User: The target is a metallo-beta-lactamase domain-containing protein from Methanospirillum.

Target sequence: MEIIQGIHQIEAGKTVDFGFYTNCFLIEQDGLILIDTGLPGNTEKILSYITGTIHLDPQDIHTIILTHYHQDHTGNIIELQQITGAKIAIHIADAKLLSDQIKQNFQQKEIKSEEEILNKEKFLNFTPDILLNDGEIIAGMQCIHVLGHTPGNVAFFDSKRKILFCGDTIFGIDGKVDIPQGIQERMKTMGTLDITRESMKKLRALDYNILLFGHGDPILENASNIVNKFINIF

Starting minibinder: MTTVIVRFKPANDAPDEKITTLTLDDDGKLVALEPDDKNQVVTDEFFENFRDALKEEIKDTGFDGEAVAKAAINKLGEIYGVI

In silico complex, binder last:
Amino acid sequence: MEIIQGIHQIEAGKTVDFGFYTNCFLIEQDGLILIDTGLPGNTEKILSYITGTIHLDPQDIHTIILTHYHQDHTGNIIELQQITGAKIAIHIADAKLLSDQIKQNFQQKEIKSEEEILNKEKFLNFTPDILLNDGEIIAGMQCIHVLGHTPGNVAFFDSKRKILFCGDTIFGIDGKVDIPQGIQERMKTMGTLDITRESMKKLRALDYNILLFGHGDPILENASNIVNKFINIF
Amino acid sequence: MTTVIVRFKPANDAPDEKITTLTLDDDGKLVALEPDDKNQVVTDEFFENFRDALKEEIKDTGFDGEAVAKAAINKLGEIYGVI
Repeated sequence: MEIIQGIHQIEAGKTVDFGFYTNCFLIEQDGLILIDTGLPGNTEKILSYITGTIHLDPQDIHTIILTHYHQDHTGNIIELQQITGAKIAIHIADAKLLSDQIKQNFQQKEIKSEEEILNKEKFLNFTPDILLNDGEIIAGMQCIHVLGHTPGNVAFFDSKRKILFCGDTIFGIDGKVDIPQGIQERMKTMGTLDITRESMKKLRALDYNILLFGHGDPILENASNIVNKFINIF
Repeated sequence: MTTVIVRFKPANDAPDEKITTLTLDDDGKLVALEPDDKNQVVTDEFFENFRDALKEEIKDTGFDGEAVAKAAINKLGEIYGVI
């Protein structure tokens, strides 16, 4: 779906029991930029939108930008990289987490089979080209480290278009913003609820009208005020 | 405590079933969940097939199947990094 001219939301995964589609975003800017890649098994949905709906060439994707490392956002990265040759960007904290998990699995290798180690490498079977830090600019957007959902969860702020791509920082639910109860319970058990609250305060400084979610329907106007009200009561 | 063993295909064309073991308390609250394959690539079909198999397995227990499935799916999402 075209949100505004040159900005497209693509549904690339359906998790019925979570009640969400997984969104990725296509930006027409000096070729194409893709934000997130959806749940595994959804490469054809992304390609069909580009070729069939908007009549563009997937080979024009020069950069794939990941909001975080979860499978429902990285799930088609290998196929898309092979097709497009695009550079891959992710926040260094999520890249480091995945590298540390592989190192811990290698330390357990004396106890575990080679097959188990190779299967765990599925989640790191791509090599990021760009390791992002808080405040860095990519494709004219500011990377904002809003950790909690994952250690490297980021939002991308397009100040010229007044758009925030928030990944899974917050969710679009019935025309409102929220963090689902099941996700809040994960944060409590993982001990990340307080750091999530604190990191979200970074978004208060931003002026944007449009909020694009990893999960949920977009907010097309007054988005920064809606999010700030949520942060103040969360 | 009730132990529930869920056998399901991770994809409709998969040659073999996977096993996920749940532990529920007397009220049907999820206490533990252990998949047999922790390094699973998960798809829309994976979650649908798991949910259907779980609900079938517990249909005669008196537990709330929707509530159990929702809790189990959320735990699988945590394990596999989904949502």

All structures and binding effects here are predicted by computation, not measured.

Binder F47, in the first helix, rests against target F18. What does F47W do?

Advisor: It is expected to hurt. The tryptophan leaves F18 and only grazes target V16, so the larger ring probably fits poorly. The starting design remains the reference.

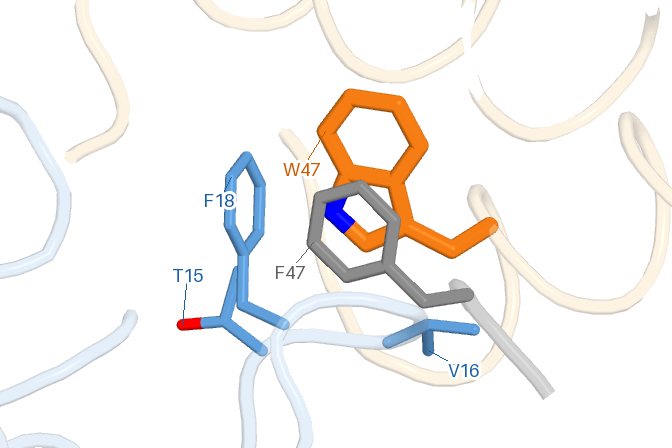
F47W near target T15, V16 and F18, with the old side chain gray, the new one orange and target residues blue. Each close-up shows one of several predicted models, with close polar atoms joined by dashes; the text counts only contacts that most of the models share.

User: Binder loop residue N39 just brushes target K120. How does N39D fare?

Advisor: Predicted binding is essentially unchanged, so it is not kept. The aspartate hydrogen bonds to target N105 and forms salt bridges with K109 and K120, but the cost of shedding water may offset them.

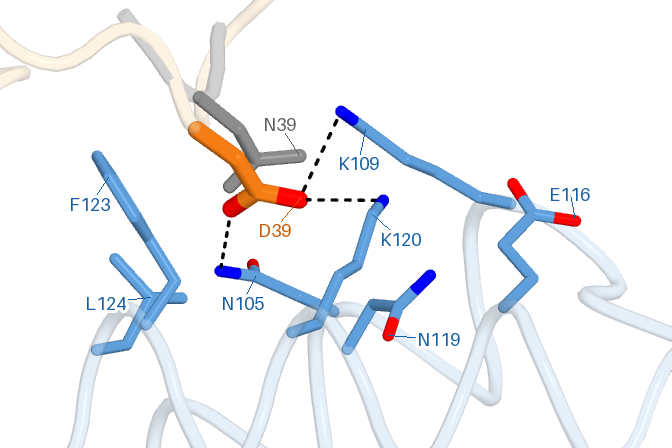
N39D with target N105, K109 and K120.

User: Binder Y80, in the second helix, hydrogen bonds through its backbone to target Q71. What about Y80R?

Advisor: This is computed to be strongly unfavorable. No reliable binding arrangement emerges. A backbone contact alone does not explain that, though the ring may support the binder's local shape.

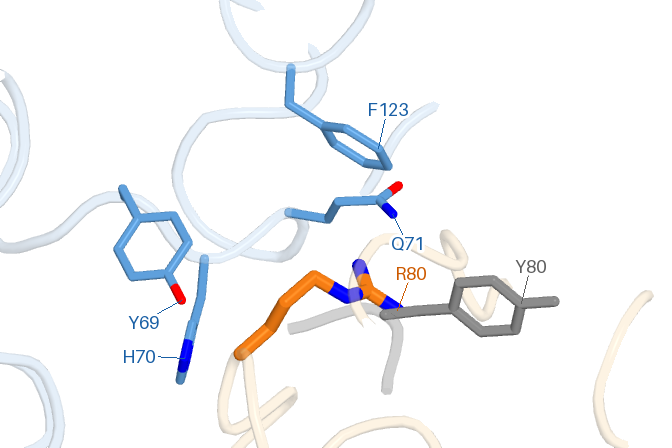
Y80R overlaid on the reference pose, near target Y69, H70, Q71 and F123.

User: Binder N74, also in the second helix, hydrogen bonds to target G182 and R186. The terminal I83 nestles among target F18, F20, F171, I183 and H215, with backbone bonds to D72 and R186. What if N74S and I83V are combined?

Advisor: The pair is expected to hurt. Serine keeps only the backbone bond to target R186, valine trades target F20 for T15, and binder R51 loses its salt bridge to target D17. These losses may matter, but neither substitution can be singled out.

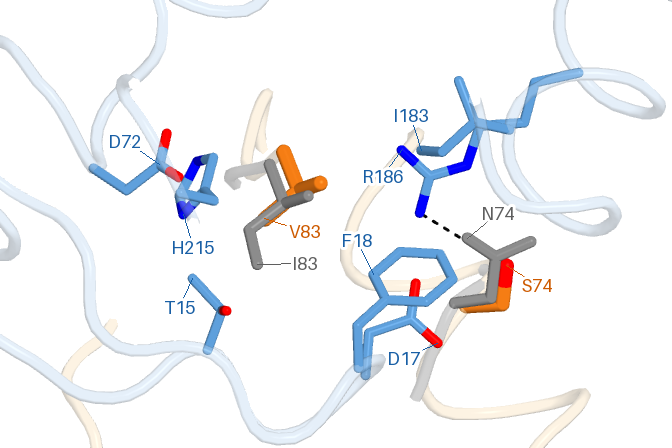
N74S and I83V with target T15, D17, F18 and R186.

User: In the same helix, binder I73 lies against target D17 and F18. How does I73E compare?

Advisor: It is computed to be unfavorable. The glutamate touches target V16 but brings negative charge close to D17, and the binder's R51 salt bridge disappears. Repulsion is a likely cause.

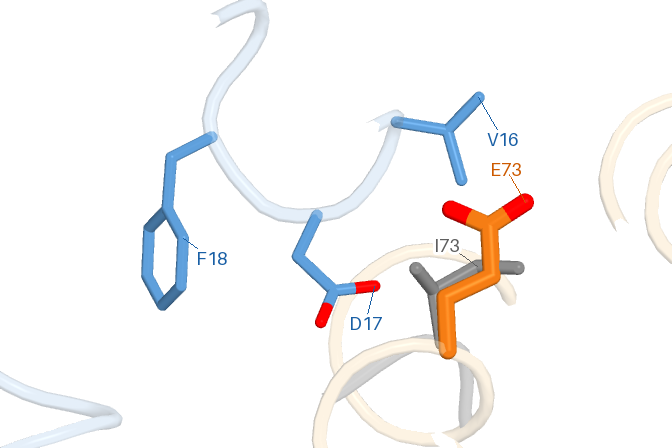
I73E beside target V16, D17 and F18.

User: Binder D44, in the first helix, touches target K14 and L39 and hydrogen bonds to the K14 backbone. What happens with D44E?

Advisor: This substitution is expected to help, and the variant becomes the reference. Glutamate keeps those contacts and reaches target G13, while binder E48 now meets target V16. The extra methylene probably lets the polar tip sit more comfortably against this strand.

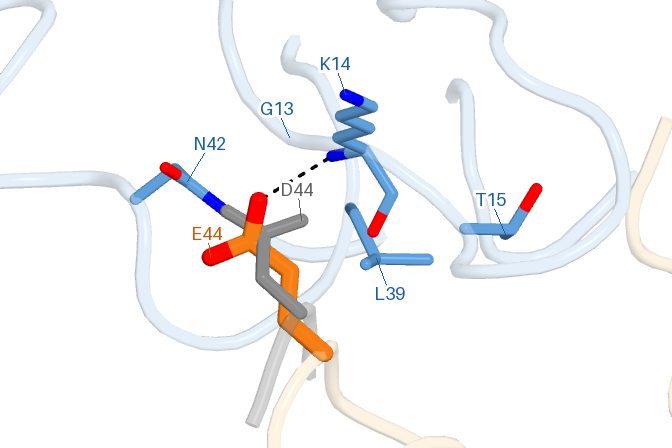
D44E with target G13, K14 and L39.

User: Binder G77, in the second helix, makes only glancing contact with target R186. What about G77E?

Advisor: The effect is computed to be unfavorable. Glutamate gains a salt bridge to target R186 but also approaches target D17. Binder R51 loses its bridge to D17, and binder N74 its bond to target G182. Repulsion and crowding may outweigh the new pairing.

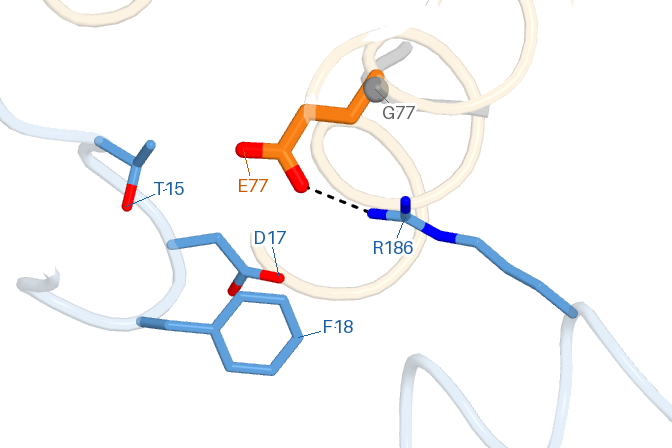
G77E near target D17, F18 and R186.

User: Binder I73 contacts target D17 and F18, and binder G81, in the terminal loop, shares a backbone hydrogen bond with target Q71. What do I73V and G81E do together?

Advisor: They are expected to hurt badly, leaving no dependable model of the complex. Glutamate might crowd a spot suited to glycine, but its effect cannot be separated from the valine's.

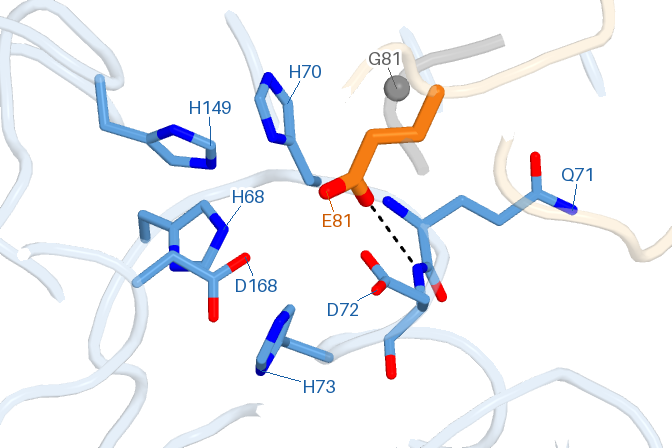
G81E near target H70, Q71, D72 and D168.

User: Next in that loop, binder V82 leans on target D72 and bonds through its backbone to target R186. How does V82T do?

Advisor: It is computed to be unfavorable. Threonine makes the same contacts, so they do not explain the result. Burying a hydroxyl in place of a methyl could be costly.

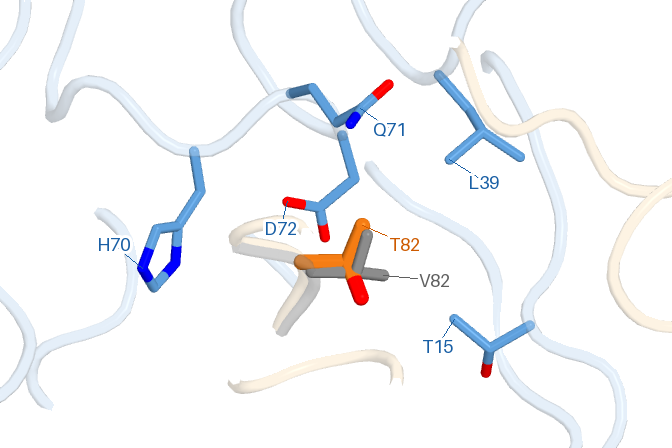
V82T with target H70, Q71 and D72.

User: Binder loop residue V41 touches target P40 and F123, while binder E44 lies along target G13, K14 and L39. What about V41F with E44I?

Advisor: Together they are computed to be highly unfavorable, and the binder's placement becomes uncertain. The ring may be too large, or isoleucine may miss the bond to the target K14 backbone; either or both could be responsible.

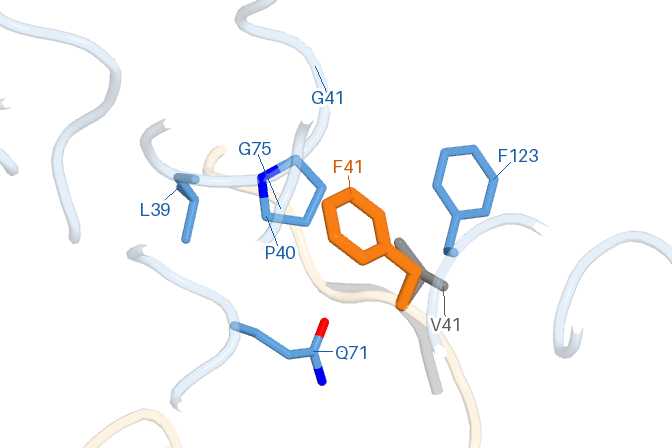
V41F overlaid on the reference pose, near target L39, P40 and F123.

User: Binder E44 has that same strand contact, and in the current reference binder F47 touches target T15. How do E44M and F47H fare?

Advisor: This variant is expected to hurt considerably. Methionine still touches target K14 but without the hydrogen bond, histidine shifts to target V16, and the binder's R51 salt bridge goes. Binder I83 gains backbone bonds to target H70 and H149, apparently too little to offset a loosened first helix.

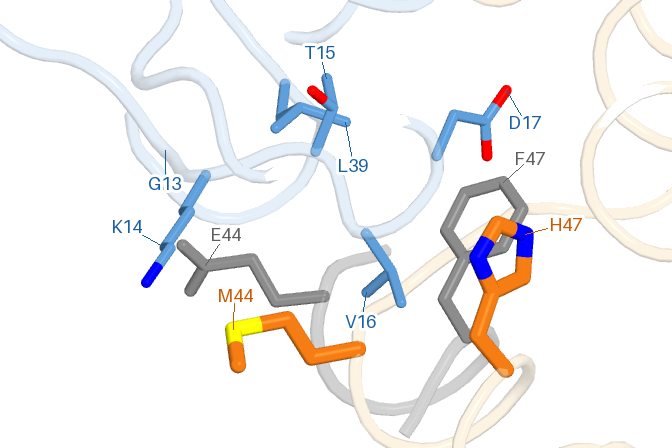
E44M and F47H with target K14, T15, V16 and D17.

User: Binder E44 bonds to target K14, and binder N74 to target G182 and R186. What about E44Y with N74S?

Advisor: The combination is computed to be very unfavorable. Tyrosine spreads over target K14, T15 and V16 without the hydrogen bond, and serine loses target G182. Binder E78 gains a salt bridge to target R186, but binder R51 loses its own and binder V82 its backbone bond to R186. The bulky ring may be displacing the helix, though it is not tested alone.

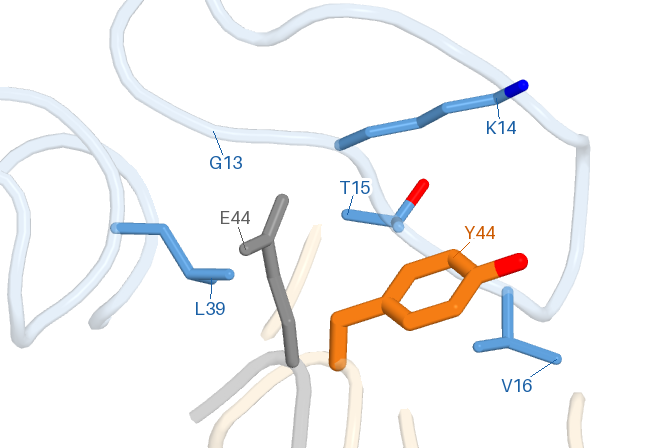
E44Y along target G13, K14, T15 and V16.

User: Binder A69, in the second helix, has no consistent target contact. What if A69M accompanies E44Q, at the position bonded to target K14?

Advisor: The pair is computed to be about neutral and is not carried forward. Methionine makes no lasting contact either, and glutamine touches target K14 without the hydrogen bond. That suggests neither the bond nor the charge is indispensable when a similarly shaped polar side chain is present.

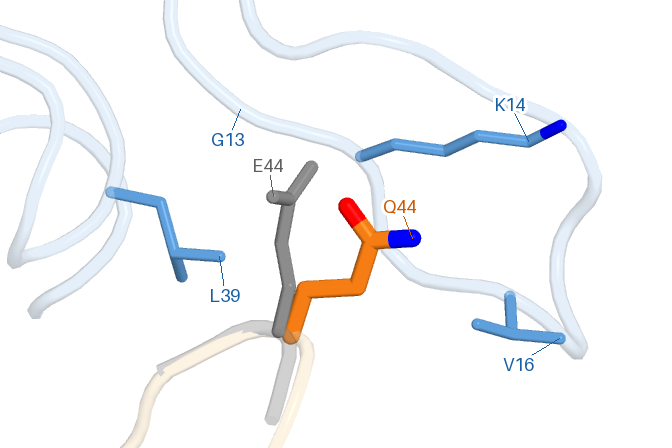
E44Q with target G13, K14 and L39.

User: Binder E78, in the second helix, rests on target R186. What does E78Y do?

Advisor: It is expected to hurt severely. No trustworthy pose is found, so the cause is unclear. A flexible acid may suit the neighboring arginine better than a bulky ring does.

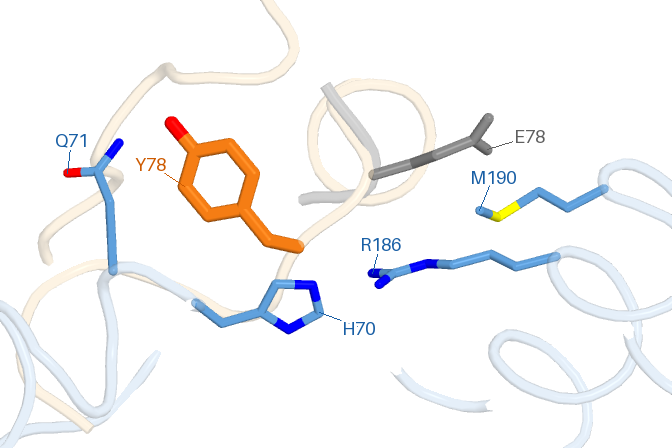
E78Y overlaid on the reference pose, near target R186 and M190.

User: Binder N39 now hydrogen bonds to target N105 and touches K120, while binder N74 holds target G182 and R186. How about N39Y with N74S?

Advisor: Little change in binding is expected, and the reference stays. Tyrosine lies against target Q104 with a backbone bond to Q108, and serine again keeps only its backbone bond to target R186. Unless the effects cancel, both positions are tolerant, which hints that N74S was not the main problem in its earlier pairings.

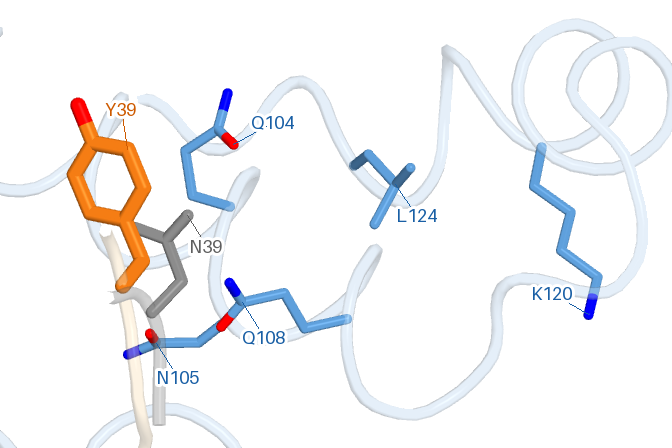
N39Y with target Q104, N105 and Q108.

User: Binder N74 bonds to target G182 and R186, and binder I83 sits in the pocket around target F18, F171 and H215. What about N74Q with I83L?

Advisor: They are computed to make little difference, so neither is kept. Glutamine gives up those bonds and touches target F18. Leucine contacts less of the pocket, but its backbone adds bonds to target H70 and H149. Gains and losses may balance.

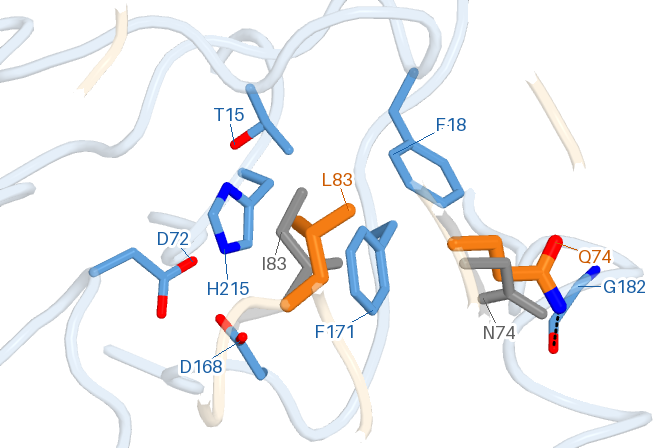
N74Q and I83L with target F18, D72, G182 and H215.

User: Binder loop residue D37 forms a salt bridge with target K120 and lies near target E116. How does D37T fare?

Advisor: It is expected neither to help nor to hurt, and the reference stands. Threonine only skims target E110. Losing an attraction and a repulsion together probably evens out.

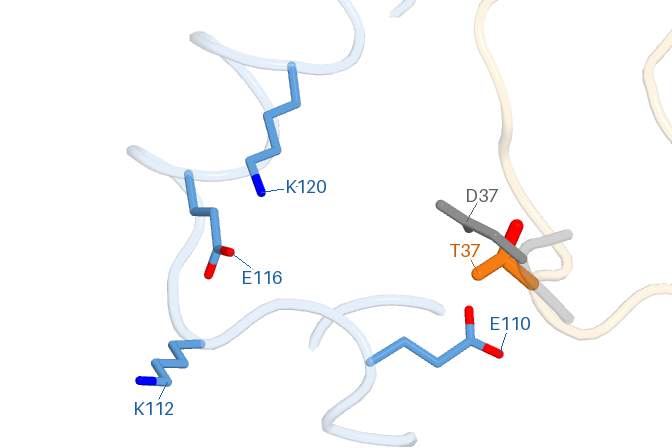
D37T near target E110, E116 and K120.

User: Binder loop residue Q40 bonds through its backbone to target Q71, and binder I83 occupies the pocket by target F18. What do Q40R and I83A do?

Advisor: The pair is computed to be favorable and becomes the reference. Arginine keeps the bond to Q71. Alanine touches only F18, but its backbone bonds to target H70 and H149 as well as D72 and R186. Binder V41 also gains a backbone bond with target E121, while binder D37 loses its salt bridge. A smaller side chain may let the chain end settle more closely, though neither substitution can take the credit alone.

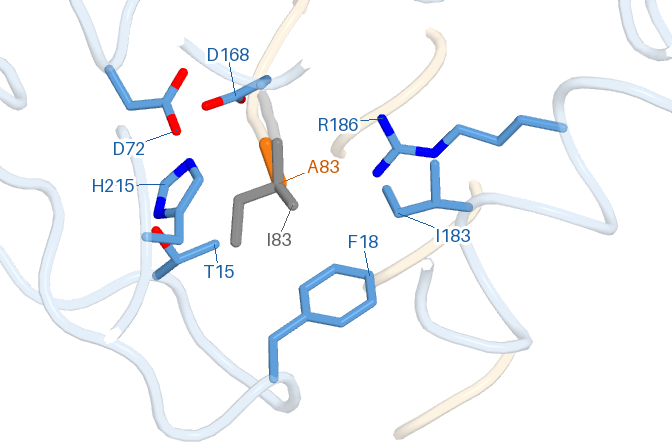
I83A with target F18, D72, R186 and H215.

User: Which design is best overall?

Advisor: The one carrying Q40R, D44E and I83A, which is computed to be far more favorable than the start.

Final sequence: MTTVIVRFKPANDAPDEKITTLTLDDDGKLVALEPDDKNRVVTEEFFENFRDALKEEIKDTGFDGEAVAKAAINKLGEIYGVA

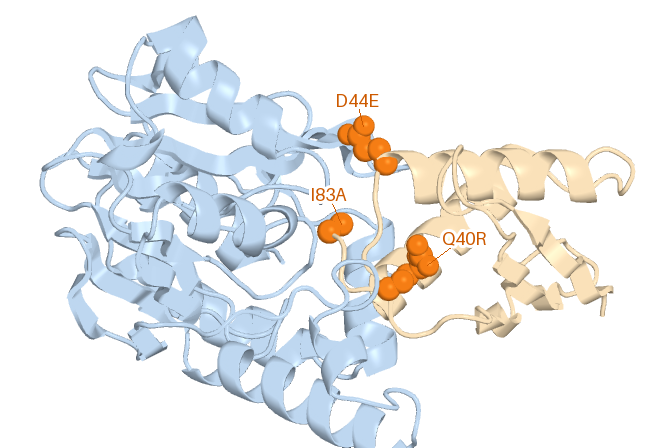
The final complex, with the target pale blue, the binder pale orange and side chains that differ from the start as orange spheres.

User: What does this target want from a binder?

Advisor: The predictions favor close backbone contact: binder positions 40, 42, 80 and 81 bond to target Q71, and the terminal residue to target H70, D72, H149 and R186. Around that chain end, they favor keeping binder G77, E78, Y80 and V82, and probably G81. Alanine does well at 83, at least alongside R40, so filling the aromatic pocket seems unnecessary.

Along target residues 13 to 18, they favor a long polar side chain at binder 44, with glutamate the best supported, plus phenylalanine at 47 and isoleucine at 73. Binder R51's salt bridge to target D17 looks worth preserving, since its loss repeatedly accompanies poorer predictions. Binder V41 supplies a compact nonpolar contact with target P40 and F123, while binder positions 37, 39 and 74 appear more forgiving.

The predictions argue against new acids near target D17, a larger ring at binder 47, tyrosine at 78 and threonine at 82. Hydrophobic or aromatic replacements at 44 also look risky, although each comes paired with another substitution.